# Interface edits in a nanobody designed against a response regulator

The target was a two-component system response regulator from an unclassified deltaproteobacterium, possibly a single domain of the full protein.

Target sequence: MSKIIIYDADRIIRMLYEMELSELGYDVICSEDVSRCLEMITEAEPDVVVIDRKIGTIDGIDWFSIIRKHFPSLPLILAAAYHLDGSNRQEEIVDFYASKTADLADLKAKISEALNLRR

Starting nanobody sequence: QVQLVESGGGLVQAGGSLRLSCAASGATSGLLLMTWFRQAPGKEREFVAAVTWSRGRTTYLPSVKGRFTISRDNAKNTVYLQMSSLKPEDTAVYYCGGLFFDSSSFGDFMDYWGQGTQVTVSS

The predicted pose of the binder on its target:
């Protein structure tokens, strides 16, 4: 069973992610506390990490870069409401960008693509 | 714009039942999730139940599981909370919440909330 960690500050969005992605057969762990991401990733050994853009840079800390440094092979997905232009450093660090869409279609597609990278 | 209007609250004796309704109106396309939260005096707002709009998956606060049932009527854009075996500790203002995908500006998720309906359970 593929394991996914998702960081998002919004409780209702985390609830939606858990309900929708668990139905697809994923083992989903959602958290609002990205500051413990290194501990959580080490303990859970996820196959994919999804990070909402806002939480990924909270307090001026670039958590995308920190995770990439400590877990170079771990697929990372940046989730955001809109796609910024190609000058965004976080989009250059992660493996995939997932836009927020109705029914979560783009996120589901990017998770599937990210899991293929692990093969 | 989306408006959520709750109804069905009232006074009931312990052991009794109530059915809450929440009707969504306005620009209701993009509905993803409907929720019930409650807030007792002096306490923070507490999650009660949720249902996903497309697939009808449900989740509950552990202390109400087996006593409360959330359901939806997609044709009426309405969610219900059937409450049974009510206890005095269920006394609270119950709020309906909705998470919508707004495809207009930026394409983001939007939360909407009703004004709440009072449920009072007497011992």
């Amino acid at each position: 069973m593929s394991k996914i960690i998702i960081y998002d500050a919004d409780r209702i969005i985390r609830m939606l992610y858990e309900m929708e992605l668990s139905e697809l057969g994923y083992d989903v762990i959602c958290s609002e506390d990205v500051s413990r991401c290194l501990e959580m990733i080490t303990e859970a050994e996820p196959d994919v990490v999804v990070i909402d853009r806002k939480i990924g840079t909270i307090d001026g800390i670039d958590w995308f870069s920190i995770i990439r440094k400590h877990f170079p092979s771990l697929p990372l997905i940046l989730a955001a409401a809109y796609h910024l232009d190609g000058s965004n450093r976080q989009e250059e660090i992660v493996d995939f960008y997932a836009s927020k869409t109705a029914d979560l279609a783009d996120l589901k597609a990017k998770i599937s693509e990210a899991l293929n990278l692990r093969r | 714009q989306v408006q959520l209007v709750e109804s069905g609250g009232g006074l009931v004796q312990a052991g009794g039942s109530l059915r809450l309704s929440c009707a969504a109106s306005g620009a209701t396309s993009g509905l993803l999730l409907m929720t019930w939260f409650r807030q007792a005096p002096g306490k923070e707002r507490e999650f009660v139940a949720a249902v996903t709009w497309s697939r009808g998956r449900t989740t509950y606060l552990p202390s109400v599981k087996g006593r409360f049932t959330i359901s939806r009527d997609n044709a009426k854009n309405t969610v219900y909370l059937q409450m049974s075996s009510l206890k005095p500790e269920d006394t609270a203002v119950y709020y309906c919440g909705g998470l919508f995908f707004d495809s207009s500006s930026f394409g983001d998720f939007m939360d909407y909330w009703g004004q709440g309906t009072q449920v009072t359970v007497s011992s």

The site centred on a helical stretch of the target carrying the hydrophobic I12, I13, M15, L16 and M19 and the acidic E20 and E23. It also took in K54 and loops bearing A81, Y82 and K100 to L104. Both chains are numbered sequentially, without an antibody numbering scheme.

All structures and outcomes reflect a computed view of the interface, not laboratory measurement. Each round edited the best nanobody so far, called the template, and was compared with it. Residues belong to the nanobody unless assigned to the target.

## Round 1: L33->T and R55->Y

According to the structural model, L33->T in CDR1 together with R55->Y in CDR2 greatly decreased binding. L33 had rested against target M15 and L16, while R55 had formed a salt bridge with target E23. The variant could not be docked reliably. Lost hydrophobic coverage was a plausible cause, but the effects of the two edits could not be separated.

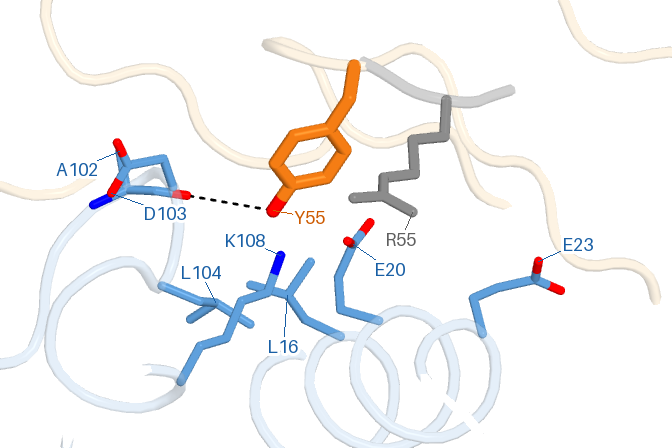
The R55->Y edit, with the old side chain in gray, the new one in orange and target residues, including E20, E23 and K108, in blue. Each close-up shows one of several predicted models, with close polar atoms joined by dashes; the description keeps to bonds found in a majority of the models.

## Round 2: F109->L

For predicted binding, F109->L in CDR3 was strongly detrimental. The phenylalanine had contacted target I13 and K100, and with leucine the model found no dependable binding arrangement. Because leucine is also hydrophobic, the result suggested that this position needed the reach or flat surface of the ring. The starting design remained the template.

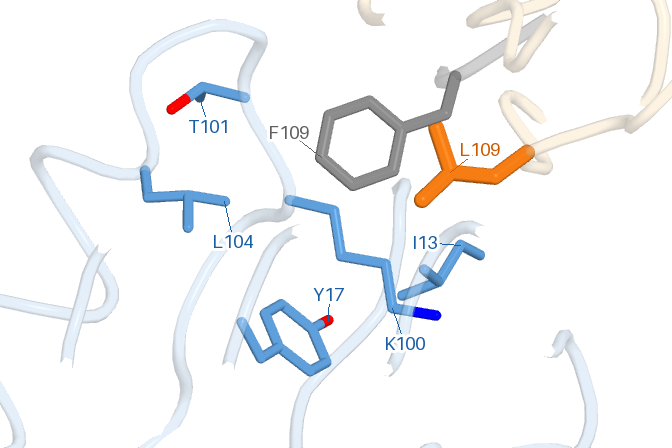
The F109->L edit near target I13, Y17 and K100.

## Round 3: L99->R

Following L99->R in CDR3, predicted binding was sharply reduced. L99 had nestled among target I12, I13 and L16, whereas the variant's placement was uncertain. Arginine probably suited this aliphatic patch poorly, since it is longer than leucine and its charge is costly to remove from water.

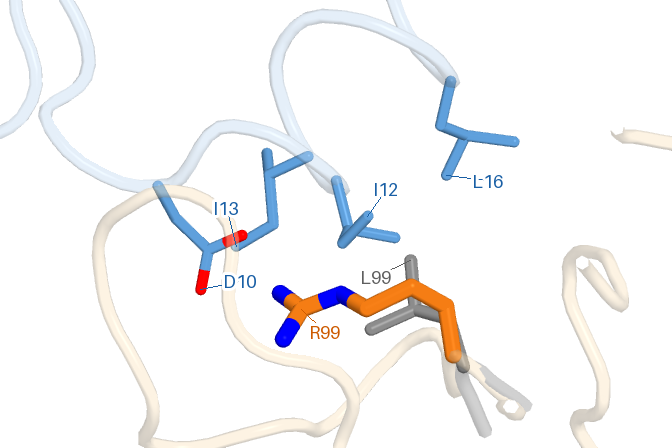
The L99->R variant laid onto the earlier design's pose, with target D10, I12, I13 and L16.

## Round 4: T59->P

T59->P in CDR2 yielded a nanobody expected to grip the target far less firmly than the template. T59 had lain against target M19, and no convincing complex emerged with proline. Proline restricts the backbone and lacks an amide hydrogen, so it may have distorted the strand presenting this part of CDR2.

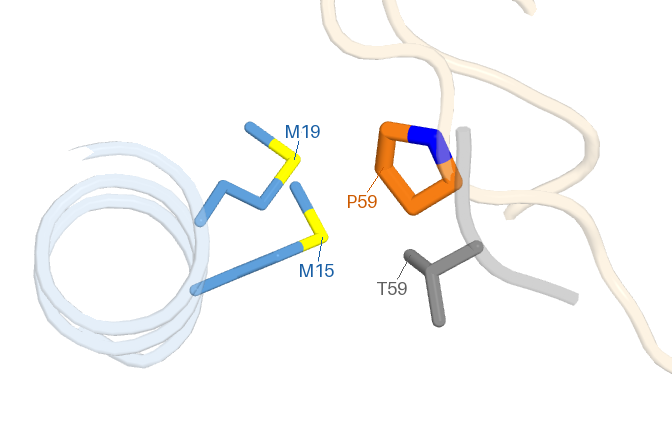
The T59->P edit beside target M15 and M19.

## Round 5: L33->S and L99->M

Once L33->S and L99->M were introduced, the nanobody became a much weaker predicted binder. Between them, the leucines had covered target I12, I13, M15 and L16, and the variant had no well-defined position on the target. Serine removed hydrophobic bulk, while methionine replaced a branched side chain with a more flexible one. Either could have been responsible, and neither was kept.

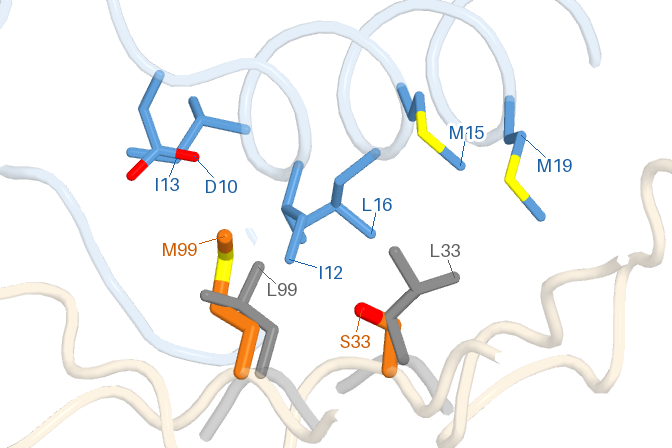
The L33->S and L99->M edits, with target I12, I13, M15, L16 and M19.

## Round 6: L32->A

According to the model, L32->A in CDR1 increased binding. The leucine had touched target L16 and A102, while alanine touched only A102. Elsewhere, T52 gained packing and a hydrogen bond with target E20, and F109 reached target L16. The smaller residue may have let the neighbouring loops settle more closely. This variant became the template.

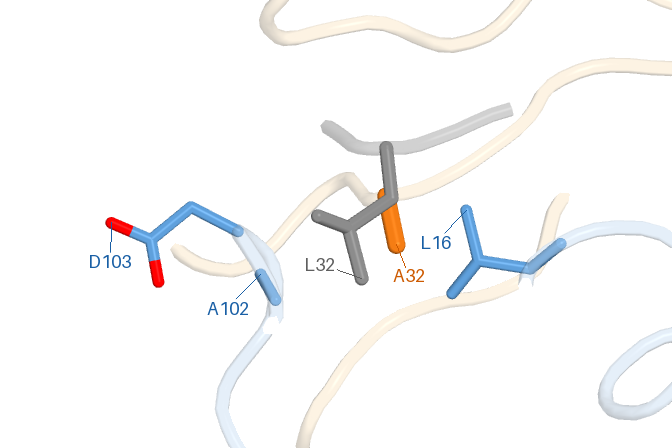
The L32->A edit among target L16, A102 and D103.

## Round 7: T58->N and F109->R

For modelled binding, the combination of T58->N in CDR2 and F109->R was detrimental. Position 58 only grazed target M19 with either residue. F109, however, had spanned target I13, L16, K100, T101 and A102, whereas arginine merely brushed target D10. F101 picked up target I13 and L16, but L33 lost target M15 and framework F37 lost target R11. Removal of the ring was the likelier cause, consistent with round 2.

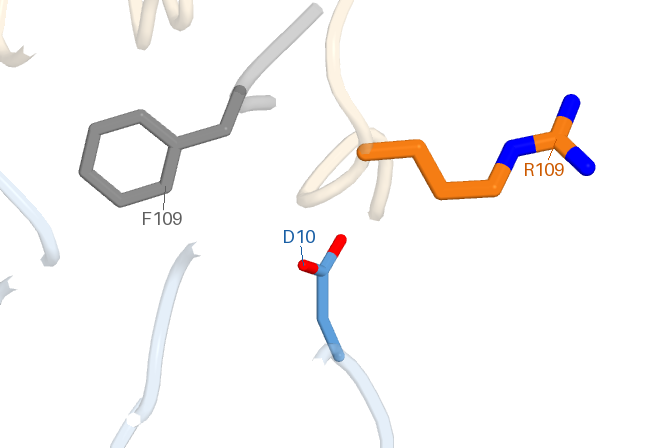
The F109->R edit near target D10, with the old binder laid onto the new pose.

## Round 8: G30->N and D111->Q

Following G30->N in CDR1 and D111->Q in CDR3, predicted binding was enhanced. Position 30 stayed at the fringe of target A102. D111 had contacted target I12 while lying close to the like charge of target D10, and glutamine kept the contact without that charge. Relief of repulsion was a reasonable explanation, although G30->N may also have contributed. F37 lost its contact with target R11. Both edits entered the template.

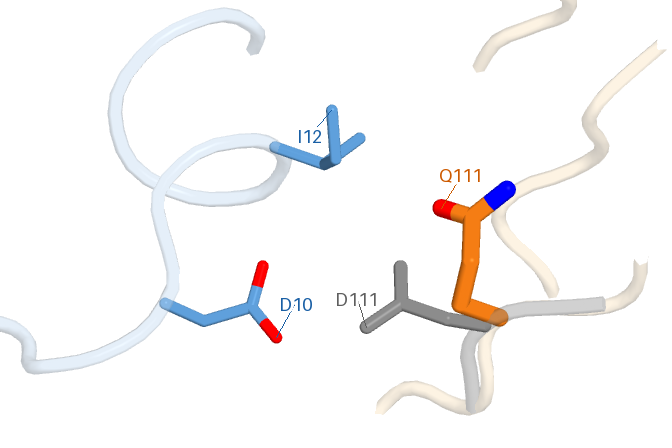
The D111->Q edit beside target D10 and I12.

## Round 9: R57->Q and D108->R

R57->Q in CDR2 with D108->R in CDR3 yielded a nanobody predicted to grip about as firmly as the template. Glutamine exchanged the salt bridge to target E23 for a hydrogen bond and also touched target M19. Arginine at 108 gave up salt bridges to target K54 and K100 and scarcely reached target A81.

T52 lost its hydrogen bond to target E20, while Q111 gained one to target D10. The salt bridges thus appeared dispensable here, perhaps because new contacts compensated. The template was unchanged.

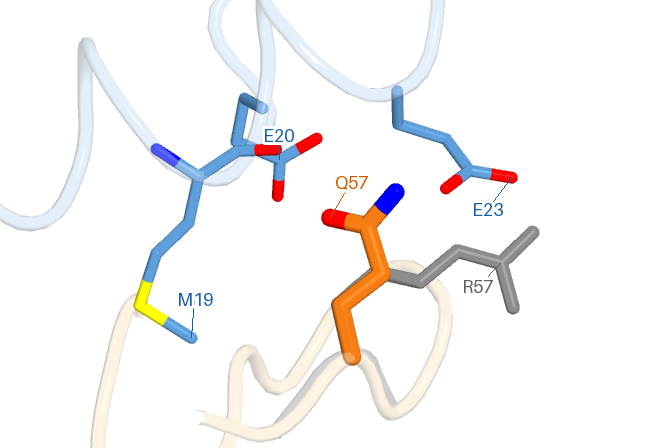
The R57->Q edit, with target M19, E20 and E23.

## Round 10: L99->P and F101->Y

Once L99->P and F101->Y were introduced into CDR3, the nanobody became a far weaker predicted binder. Proline retained target I12 and I13 but no longer reached target L16. Tyrosine kept target K100 and A102 and traded target A81 for T101. Elsewhere, T35 gained target I12 and A50 lost target M19. Reduced coverage of target L16 and a constrained backbone could explain the decline, though tyrosine may have shared the blame.

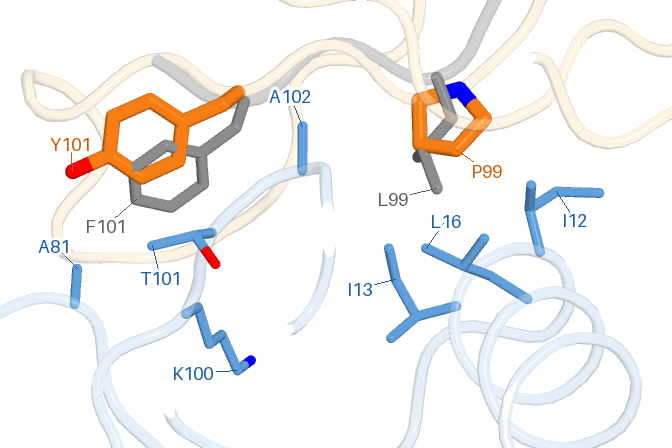
The L99->P and F101->Y edits, with target I12, I13, L16, A81 and K100 to A102.

## Round 11: A32->S and D108->Y

According to the model, A32->S together with D108->Y decreased binding. In this template A32 touched both target L16 and A102. Serine kept these contacts and added a hydrogen bond to the backbone of target A102. Tyrosine forfeited the salt bridges to target K54 and K100, making only glancing contact, and F109 lost target A102.

Because those bridges had been lost at no net cost in round 9, they offered an incomplete explanation. A hydroxyl beside target L16 or a poorly seated tyrosine may have mattered. Neither edit was retained.

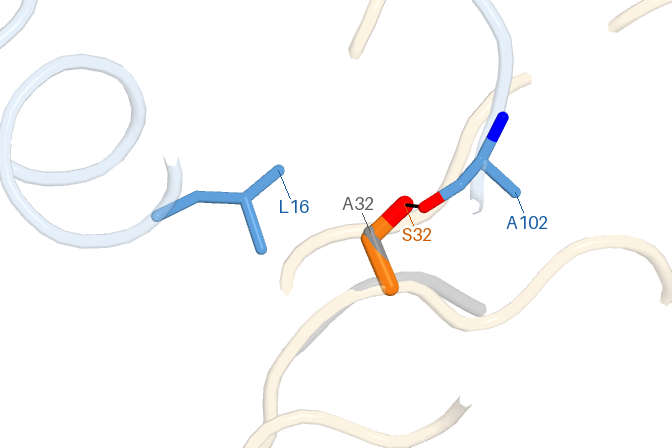
The A32->S edit beside target L16 and A102.

## Round 12: R55->E and T59->L

For predicted binding, R55->E combined with T59->L was essentially neutral. In the template, R55 no longer bridged to target E23 but still lay near the like charge of target K108. Glutamate removed that repulsion, yet sat against the acidic target E20. Leucine extended position 59 from target M19 to M15, while A32 lost target L16. Gains and costs may have cancelled, and the template stood.

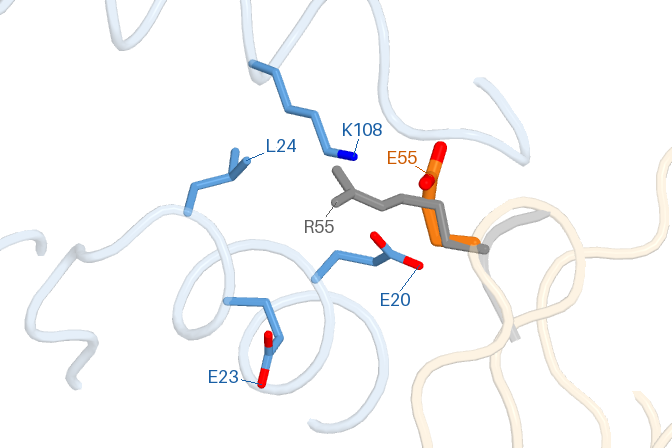
The R55->E edit, with target E20, E23, L24 and K108.

## Round 13: T52->S and T59->N

Following T52->S and T59->N in CDR2, predicted binding was practically unaltered. Serine preserved the hydrogen bond to target E20 but lost contact with target M19, which asparagine still touched and R57 now reached. The hydroxyl at 52 thus seemed to suffice without the methyl group. Tolerance of leucine and asparagine at 59 also supported a backbone explanation for round 4. The edits were not carried forward.

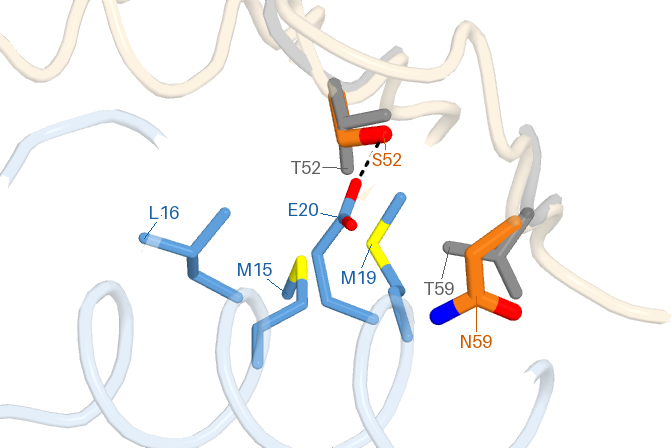
The T52->S and T59->N edits, with target M15, L16, M19 and E20.

## Round 14: R55->A and F101->L

R55->A with F101->L yielded a nanobody expected to grip the target more firmly than the template. Alanine removed the positive charge near target K108 and, unlike glutamate, brought no negative charge to target E20. Leucine kept target K100 and A102 while exchanging target A81 for T101.

T52 gained target L16 and S54 gained target D103, although L33 lost target M15 and F109 lost target A102. Charge relief, a better loop fit or both could have been responsible. This variant became the template.

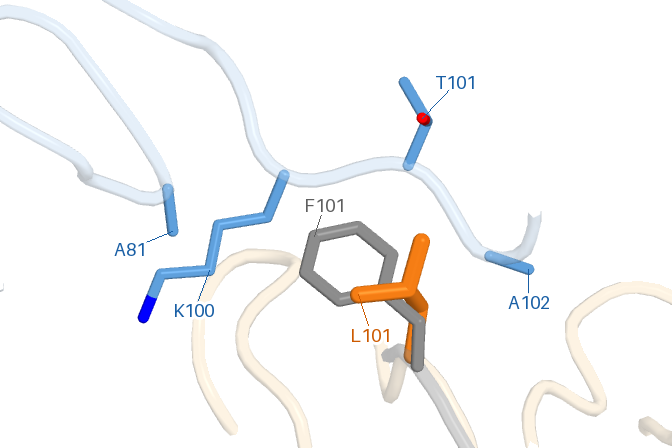
The F101->L edit, with target A81, K100, T101 and A102.

## Round 15: L101->Y

Once L101->Y was introduced, the nanobody became a weaker predicted binder. Leucine had lain along target K100, T101 and A102. Tyrosine lost target T101 but contacted target A81 and hydrogen-bonded to its backbone. The compact aliphatic residue apparently suited this loop better, and the new bond may not have repaid the cost of accommodating a larger, more polar group. Leucine was retained.

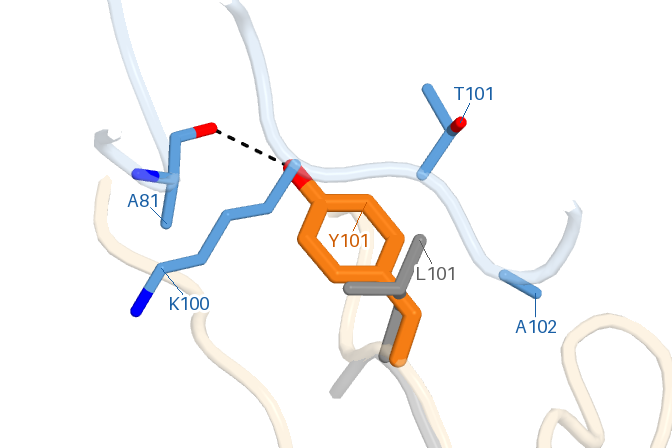
The L101->Y edit, with target A81, K100, T101 and A102.

## Final design and target preferences

The best design was that of round 14, carrying G30->N, L32->A, R55->A, F101->L and D111->Q. Its interface was modelled with confidence, and its predicted binding far exceeded that of the starting nanobody.

Final nanobody sequence: QVQLVESGGGLVQAGGSLRLSCAASGATSNLALMTWFRQAPGKEREFVAAVTWSAGRTTYLPSVKGRFTISRDNAKNTVYLQMSSLKPEDTAVYYCGGLFLDSSSFGDFMQYWGQGTQVTVSS

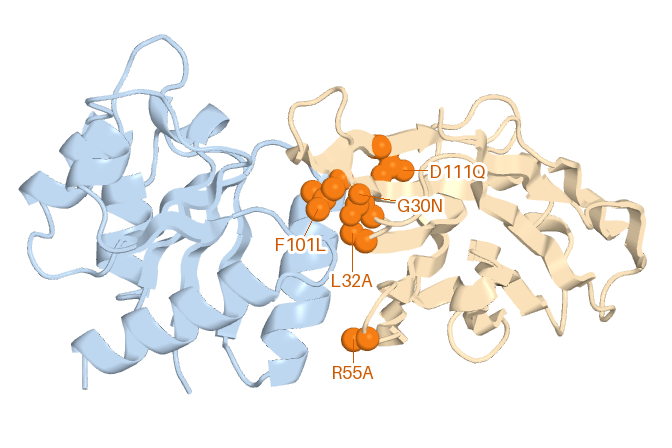
The final complex, with the target in pale blue, the nanobody in pale orange and side chains differing from the start as orange spheres.

The predictions favoured hydrophobic coverage of the target helix. L99 covered target I12, I13 and L16, and the F109 ring joined target I13 and L16 to K100. L33 lay on target L16 and M19, although it was only ever edited alongside another position. Every variant that replaced one of these residues fared worse. Framework F37 and F47, which were never edited, added contacts with target I12 and M15.

Around this core, the model preferred alanine to leucine at 32, and leucine to tyrosine at 101. The best design also had neutral residues at 55 and 111, near target K108 and D10 respectively, though both arrived in paired edits. Threonine or serine at 52 supplied a hydrogen bond to target E20, while the salt bridges of R57 and D108 appeared replaceable.

The predictions argued against charge or proline in the hydrophobic core, loss of the ring at 109 and proline at 59. They also discouraged adding a hydrogen bond at the expense of nonpolar fit.